The target is a RanBP2-type domain-containing protein from Oleiagrimonas, possibly a single domain of it.

Target sequence: MTREPEIYCPACQWHPRGDSRWICARSKGGCGTRWNTFWTGGCCPGCGHHWETTQCLVCKKVSPHVDWYHFPPEEEAQREKAREVTA

Starting nanobody, numbered sequentially along the chain: QVQLQESGGGLVQAGGSLRLSCAASAAHFSFYSMGWYRQAPGKERAAAAAAGPGGYTYAADSVKGRFTISRDNAKNTVYLQMNSLKPEDTAVYYCAAISIIVSSRKYWGQGTQVTVSS

Folding the sequences together gives this model.
């Protein structure tokens, strides 16, 4: 059984709340849907656009979406191995 | 590689209930946001519900209060409980696994038909 990751901004360690919302920005090819990006792993539920980066709502820094997931050490080693095989 | 197997679809009368299951063959289930998407004839596939790691869940407005997604990480399985079904819920329902460790990596099941008669 793999333990769950903790979700927080990689730059400032802000932890999103359940009511946090991101926008599928029309200016970047999105549809305007507002949702919590962590519900779906960064995939807009309105149009299917898969956002590879996520802007922190507090510090405003844009980081790779996958960098927001912080695993315990054992799982982190497996995460790195899986990324090497699939990259 | 992740393989997804849906089950639990079928024919049901309006107002009825169904429970869909999706078993995942994944070494690390927590590396994925799981979801149920549906596609009605002539329409694009759209998200109905999703469950991310860490307890984050989503349901589309059209199914809020009627559909509940849950995931059992010990069994590598995600469920969709569908209550108060309507004819407009008729669609093929697909299980999806969206990687949270490799950008743009998604896996789909083969789909299970849900038909709601009036």
């Amino acid at each position: 059984m793999t333990r769950e990751p903790e979700i927080y901004c990689p730059a400032c360690q802000w932890h999103p709340r359940g009511d946090s919302r991101w926008i599928c920005a029309r200016s970047k090819g999105g549809c305007g849907t507002r949702w919590n990006t962590f519900w779906t792993g960064g995939c807009c539920p309105g149009c299917g656009h898969h956002w590879e980066t996520t802007q922190c709502l507090v510090c405003k820094k844009v980081s790779p979406h996958v960098d927001w997931y912080h695993f315990p050490p054992e799982e982190e080693a497996q995460r790195e191995k899986a990324r090497e095989v699939t990259a | 590689q992740v393989q997804l197997q849906e089950s639990g679809g079928g024919l049901v009368q309006a107002g009825g209930s169904l429970r869909l299951s999706c078993a995942a063959s994944a070494a690390h289930f927590s590396f994925y946001s799981m979801g149920w998407y549906r596609q009605a004839p002539g329409k694009e596939r759209a998200a109905a519900a999703a469950a991310g790691p860490g307890g984050y869940t989503y349901a589309a407005d059209s199914v809020k209060g009627r559909f509940t997604i849950s995931r059992d990480n010990a069994k590598n399985t995600v469920y969709l409980q569908m209550n108060s079904l309507k004819p407009e819920d008729t669609a093929v329902y697909y299980c999806a696994a969206i990687s949270i460790i490799v950008s743009s990596r998604k896996y789909w099941g083969q789909g299970t038909q849900v038909t709601v008669s009036s």

All structures and binding outcomes described here are computed predictions, not measurements.

Against the starting design, which serves as the reference, the CDR1 mutant S30D/F31P is predicted to be at a disadvantage. Binder S30 only grazes the target, whereas F31 rests against target F71 and the helical residues Q78, R79 and A82. Neither replacement holds a steady contact, and the pose shifts. Losing the aromatic ring is a plausible cause, although the mutations are not tested separately.

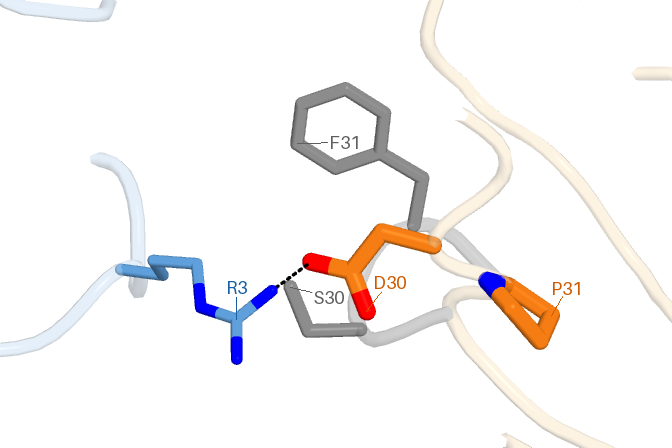
F31P and S30D near target R3, with the old binder overlaid on the new pose, old side chains in gray, new ones in orange and target residues in blue. The close-ups each come from a single predicted structure, whose polar contacts are dashed; the description keeps to bonds found in a majority of the models.

The pair G54K/Y58F leaves predicted affinity about the same. In CDR2, K54 keeps the backbone hydrogen bond to target E4, touches P5 and forms a salt bridge with E6. F58 meets target W39 and P45 as the tyrosine does, suggesting that the hydroxyl is dispensable. The added salt bridge brings no evident net benefit, and neither mutation is retained.

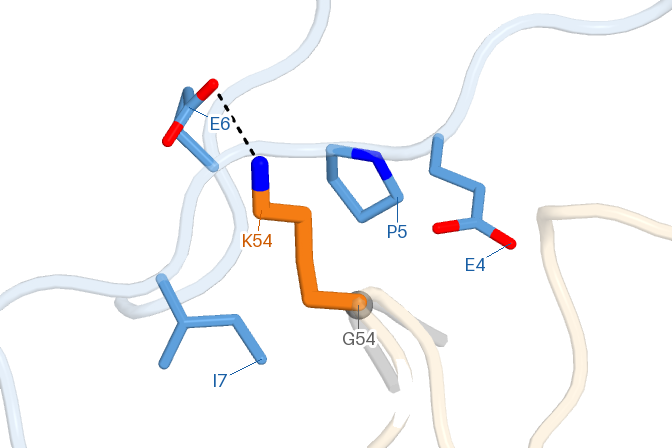
G54K beside target E4, P5, E6 and I7.

G54N is probably indistinguishable from the reference in binding. The asparagine loses the backbone hydrogen bond to target E4 and only brushes E4, P5 and I7, so that bond appears to matter little.

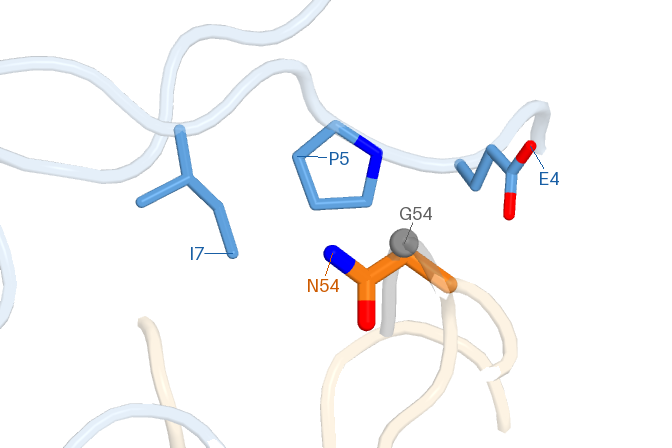
G54N beside target E4, P5 and I7.

For V102D in CDR3, predicted binding is equivalent to that of the reference. The valine lies against target R83, while the aspartate makes only a marginal contact with T86. Despite their opposite charges, D102 forms no salt bridge with target R83.

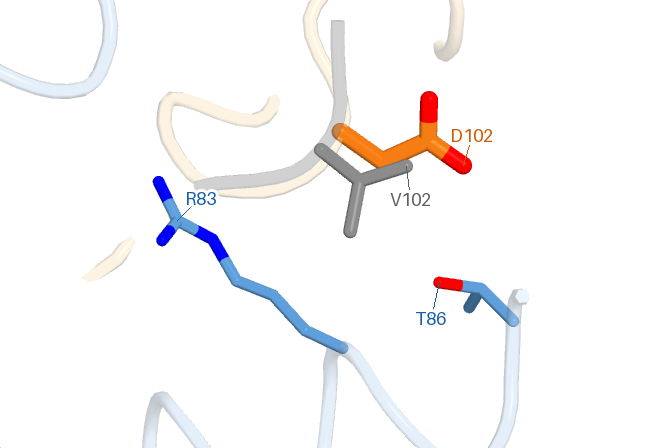
V102D with target R83 and T86.

S103L ties with the reference in predicted binding. The leucine preserves the serine's contact with target E52 and also reaches V66, but this extra nonpolar contact yields no discernible gain.

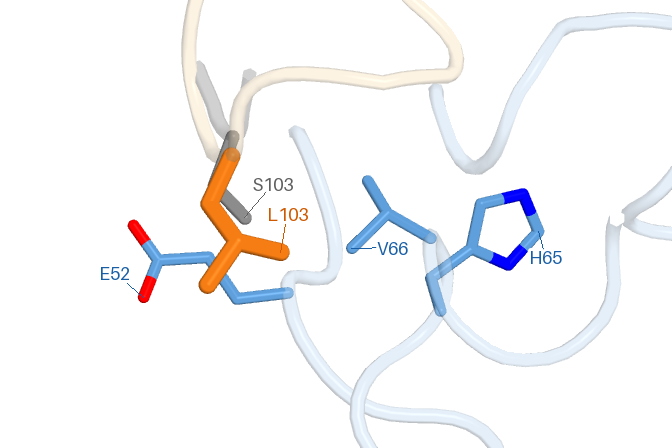
S103L with target E52, H65 and V66.

Combining S33T with S104Q keeps modelled affinity essentially unchanged. In CDR1, T33 gives up the serine's hydrogen bond to the target W39 backbone and sits against T40 and G41. In CDR3, Q104 exchanges a hydrogen bond to target E52 for bonds to the backbone of G41 and W51, and touches H50 and H65. Binder Y56 and T57 lose hydrogen bonds, so gains and losses may cancel.

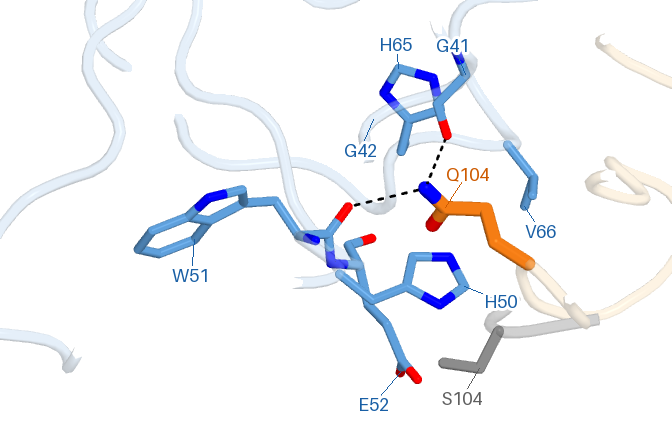
S104Q among target G41, H50, W51, E52 and H65.

F31L with R105Y is likely to bind much as the reference does. Binder L31 retains target F71 but no longer reaches Q78, R79 or A82. Y105, replacing a scarcely engaged arginine, lies against target T86 and A87 and hydrogen-bonds to the A87 backbone. Either a smaller hydrophobic residue suffices at position 31, or the tyrosine compensates.

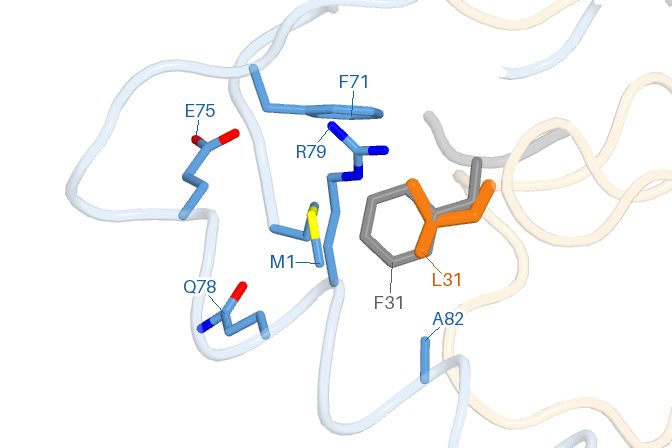
F31L facing target F71, Q78, R79 and A82.

The mutant T57M/I98H is predicted to bind worse than the reference. Binder M57 loses the backbone hydrogen bond to target W39. In CDR3, H98 keeps the isoleucine's contact with target C43, adds G41 and H50, and hydrogen-bonds to the G41 backbone. Because the bond from T57 also disappears in mutants that tie, suspicion falls on the more polar residue at 98, without proof.

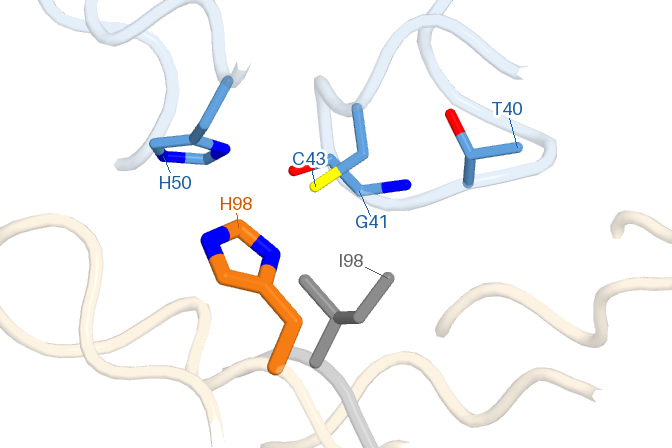
I98H with target T40, G41, C43 and H50.

Between S33V and the reference, the predicted advantage goes to the mutant. Like the earlier threonine, valine forgoes the hydrogen bond to the target W39 backbone and fits against T40 and G41. It carries a methyl where threonine has a hydroxyl, so a small, fully nonpolar side chain may suit this site best, though threonine appears only in a double mutant. S33V is carried forward into the new reference.

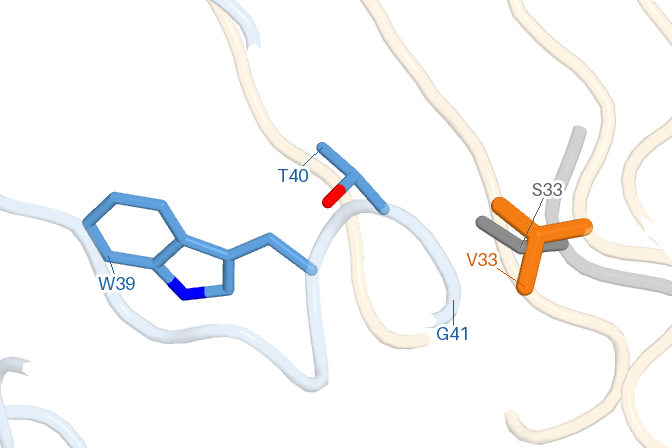
S33V against target W39, T40 and G41.

Introducing I98N and I100Y lowers predicted affinity sharply. Binder Y100 meets target Y69 and F71 just as the isoleucine does. N98 stays against target C43 and trades nonpolar contact with G41 for a hydrogen bond to its backbone, while binder S104 loses its hold on target E52. A polar residue at 98 again accompanies a decline, but the bulkier tyrosine may contribute.

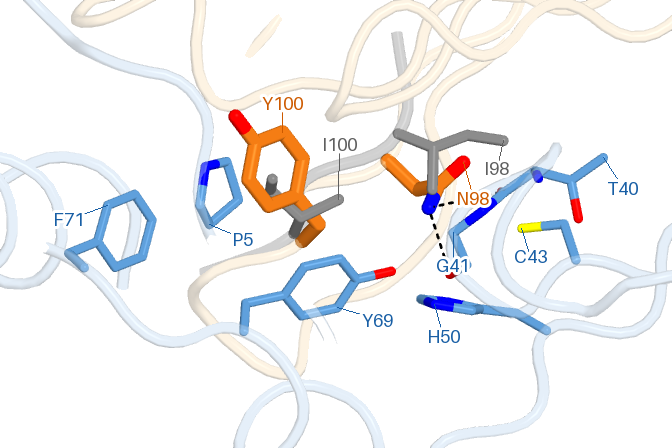
I100Y and I98N with target G41, C43, Y69 and F71.

V102R together with K106A is expected to bind far more tightly than the reference. Binder R102 lies against target R83, as the valine does. A106 keeps the lysine's contact with target H50 but loses its hydrogen bond to the G48 backbone. The pose shifts, bringing binder framework Y37 onto target G48 and letting binder S30 hydrogen-bond to target T2. The local contacts do not explain so large a gain; removing the long lysine may let the nanobody settle differently. Both mutations enter the reference.

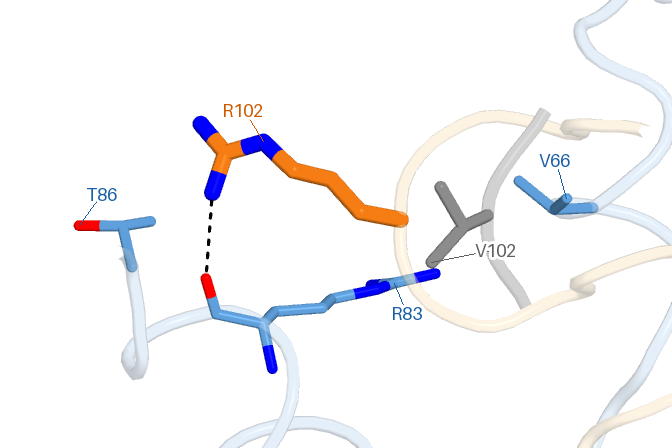
V102R with target V66, R83 and T86.

For I98R, the prediction is much worse binding than the reference. The isoleucine touches target G41, C43 and H50, whereas the arginine keeps only H50, to which it hydrogen-bonds. The pose moves, and binder framework Y37 and E44 lose target G48 and C47. This single mutation supports the inference that the site prefers a compact hydrophobic side chain, since burying polar groups can cost more than a hydrogen bond repays.

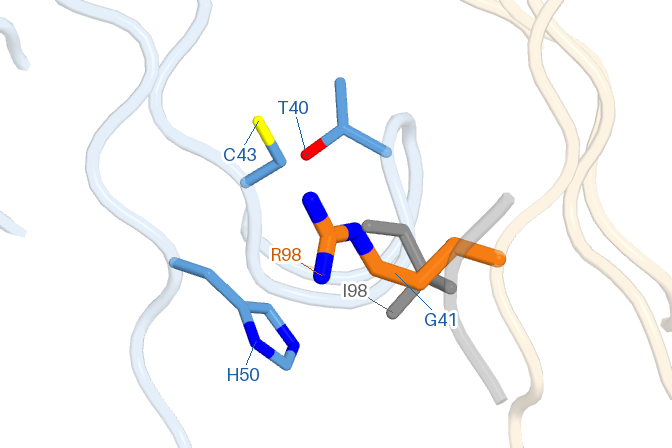
I98R with target T40, G41, C43 and H50.

P53R/R102L holds the advantage over the reference in predicted binding. Where binder P53 merely skims target P5, R53 forms a salt bridge with E4, hydrogen-bonds to the R3 backbone and leans on P5 and Y69. Binder L102 keeps target R83 and extends to T86 and A87, while no longer placing a positive charge beside that arginine. Either change could be responsible, and both are carried forward.

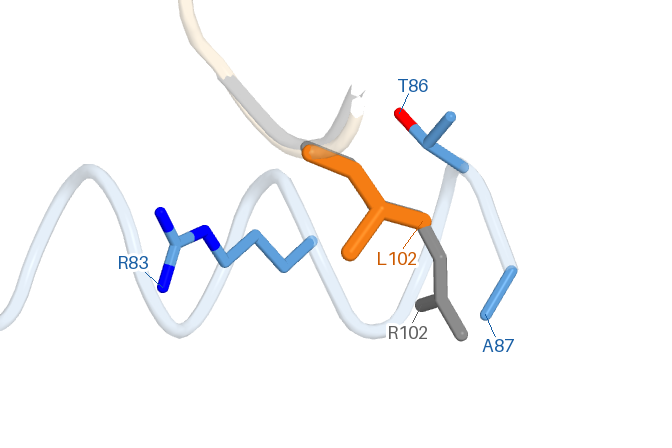
R102L against target R83, T86 and A87.

The mutations Y58W and S103T reduce predicted affinity. Binder W58 adds target T40 to the tyrosine's contacts with W39 and P45, while position 103 remains barely in reach of target V66. However, binder G52 loses its backbone hydrogen bond to target W39, and binder R53 its salt bridge with target E4. Since phenylalanine appears tolerated at 58, the larger indole may be displacing CDR2.

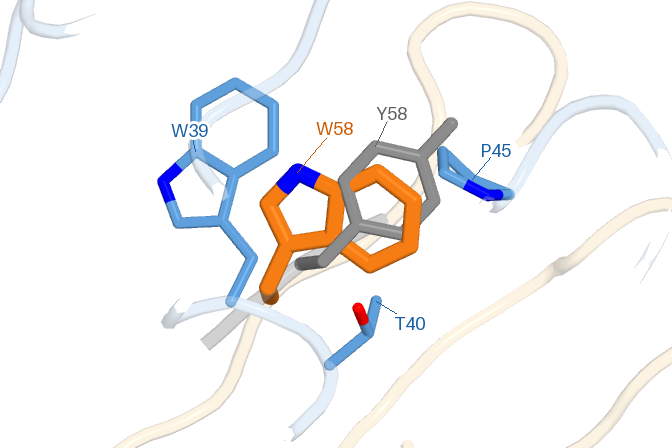
Y58W with target W39, T40 and P45.

R53L with I101L probably cannot be distinguished from the reference in affinity. Binder L53 keeps target P5 and Y69 but forfeits the salt bridge and hydrogen bond. L101 retains target A82 and exchanges R83, including a backbone hydrogen bond, for R79. The tie suggests that the charge at 53 is not essential, and the reference stands.

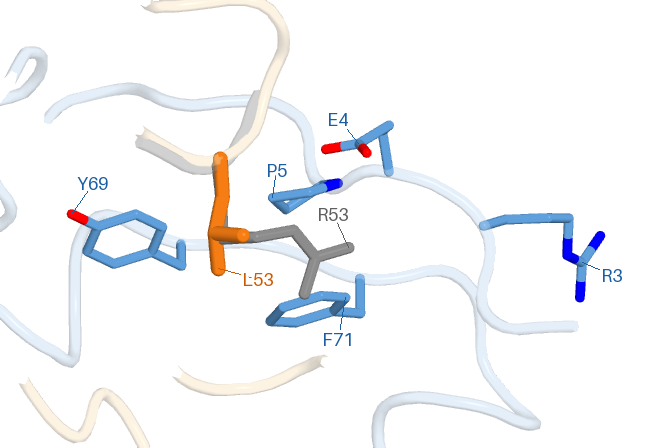
R53L with target R3, E4, P5 and Y69.

The mutant I100P/L102Y is predicted to be far worse than the reference. Binder I100 nestles against target V66, Y69 and F71, with a backbone hydrogen bond to R79, and L102 covers R83, T86 and A87. The mutant cannot be placed reliably, so its contacts are unknown. Proline may distort CDR3, or tyrosine may crowd the target helix.

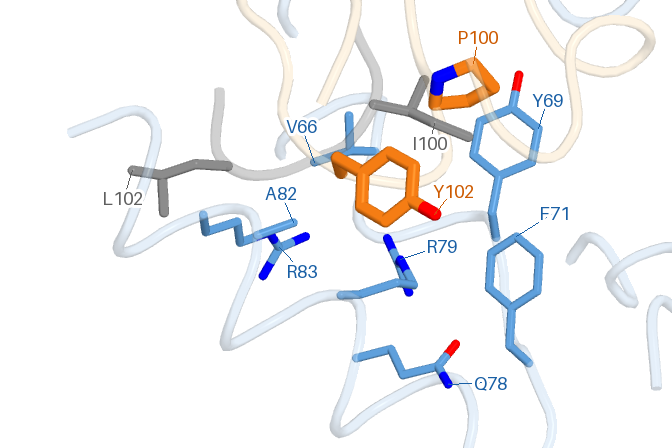
I100P and L102Y with target V66, Y69, F71, R79 and R83.

The best design overall carries S33V, P53R, V102L and K106A. Its interface is modelled with confidence, and it is predicted to bind far better than the starting nanobody.

Final sequence: QVQLQESGGGLVQAGGSLRLSCAASAAHFSFYVMGWYRQAPGKERAAAAAAGRGGYTYAADSVKGRFTISRDNAKNTVYLQMNSLKPEDTAVYYCAAISIILSSRAYWGQGTQVTVSS

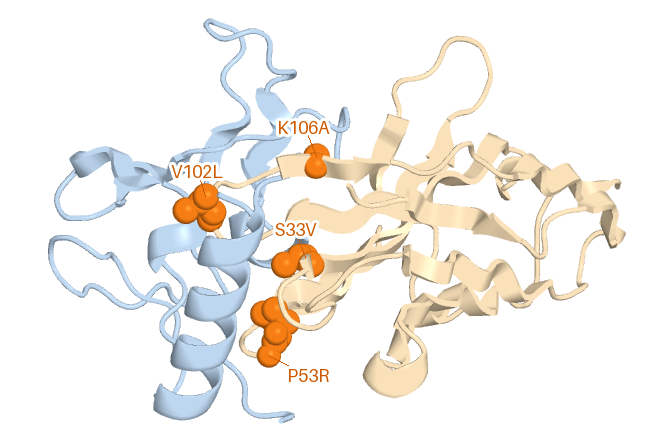
The whole final complex, with the target in pale blue, the binder in pale orange and side chains that differ from the start as orange spheres.

For this target, the predictions favor compact hydrophobic side chains at the heart of the interface: binder V33 against target T40 and G41, and binder I98 against target G41 and H50. Binder F31, I100, I101 and L102 provide nonpolar cover for target Y69, F71 and the helix around R79 to T86. In CDR2, the favored design sets aromatic Y56 and Y58 around target W39, with the G52 backbone bonded to it, and an arginine or leucine at 53 reaching target P5 and Y69. Alanine at binder 106 accompanies the largest gain and closer framework contact, although its own effect is not isolated.

The predictions disfavor polar or charged residues at binder 98 and, on the weaker evidence of paired mutations, proline at 31 or 100 and tryptophan at 58. Extra contacts at binder 54, 103, 104 and 105 bring no evident benefit, and a new hydrogen bond or salt bridge is not in itself a reason to expect tighter binding.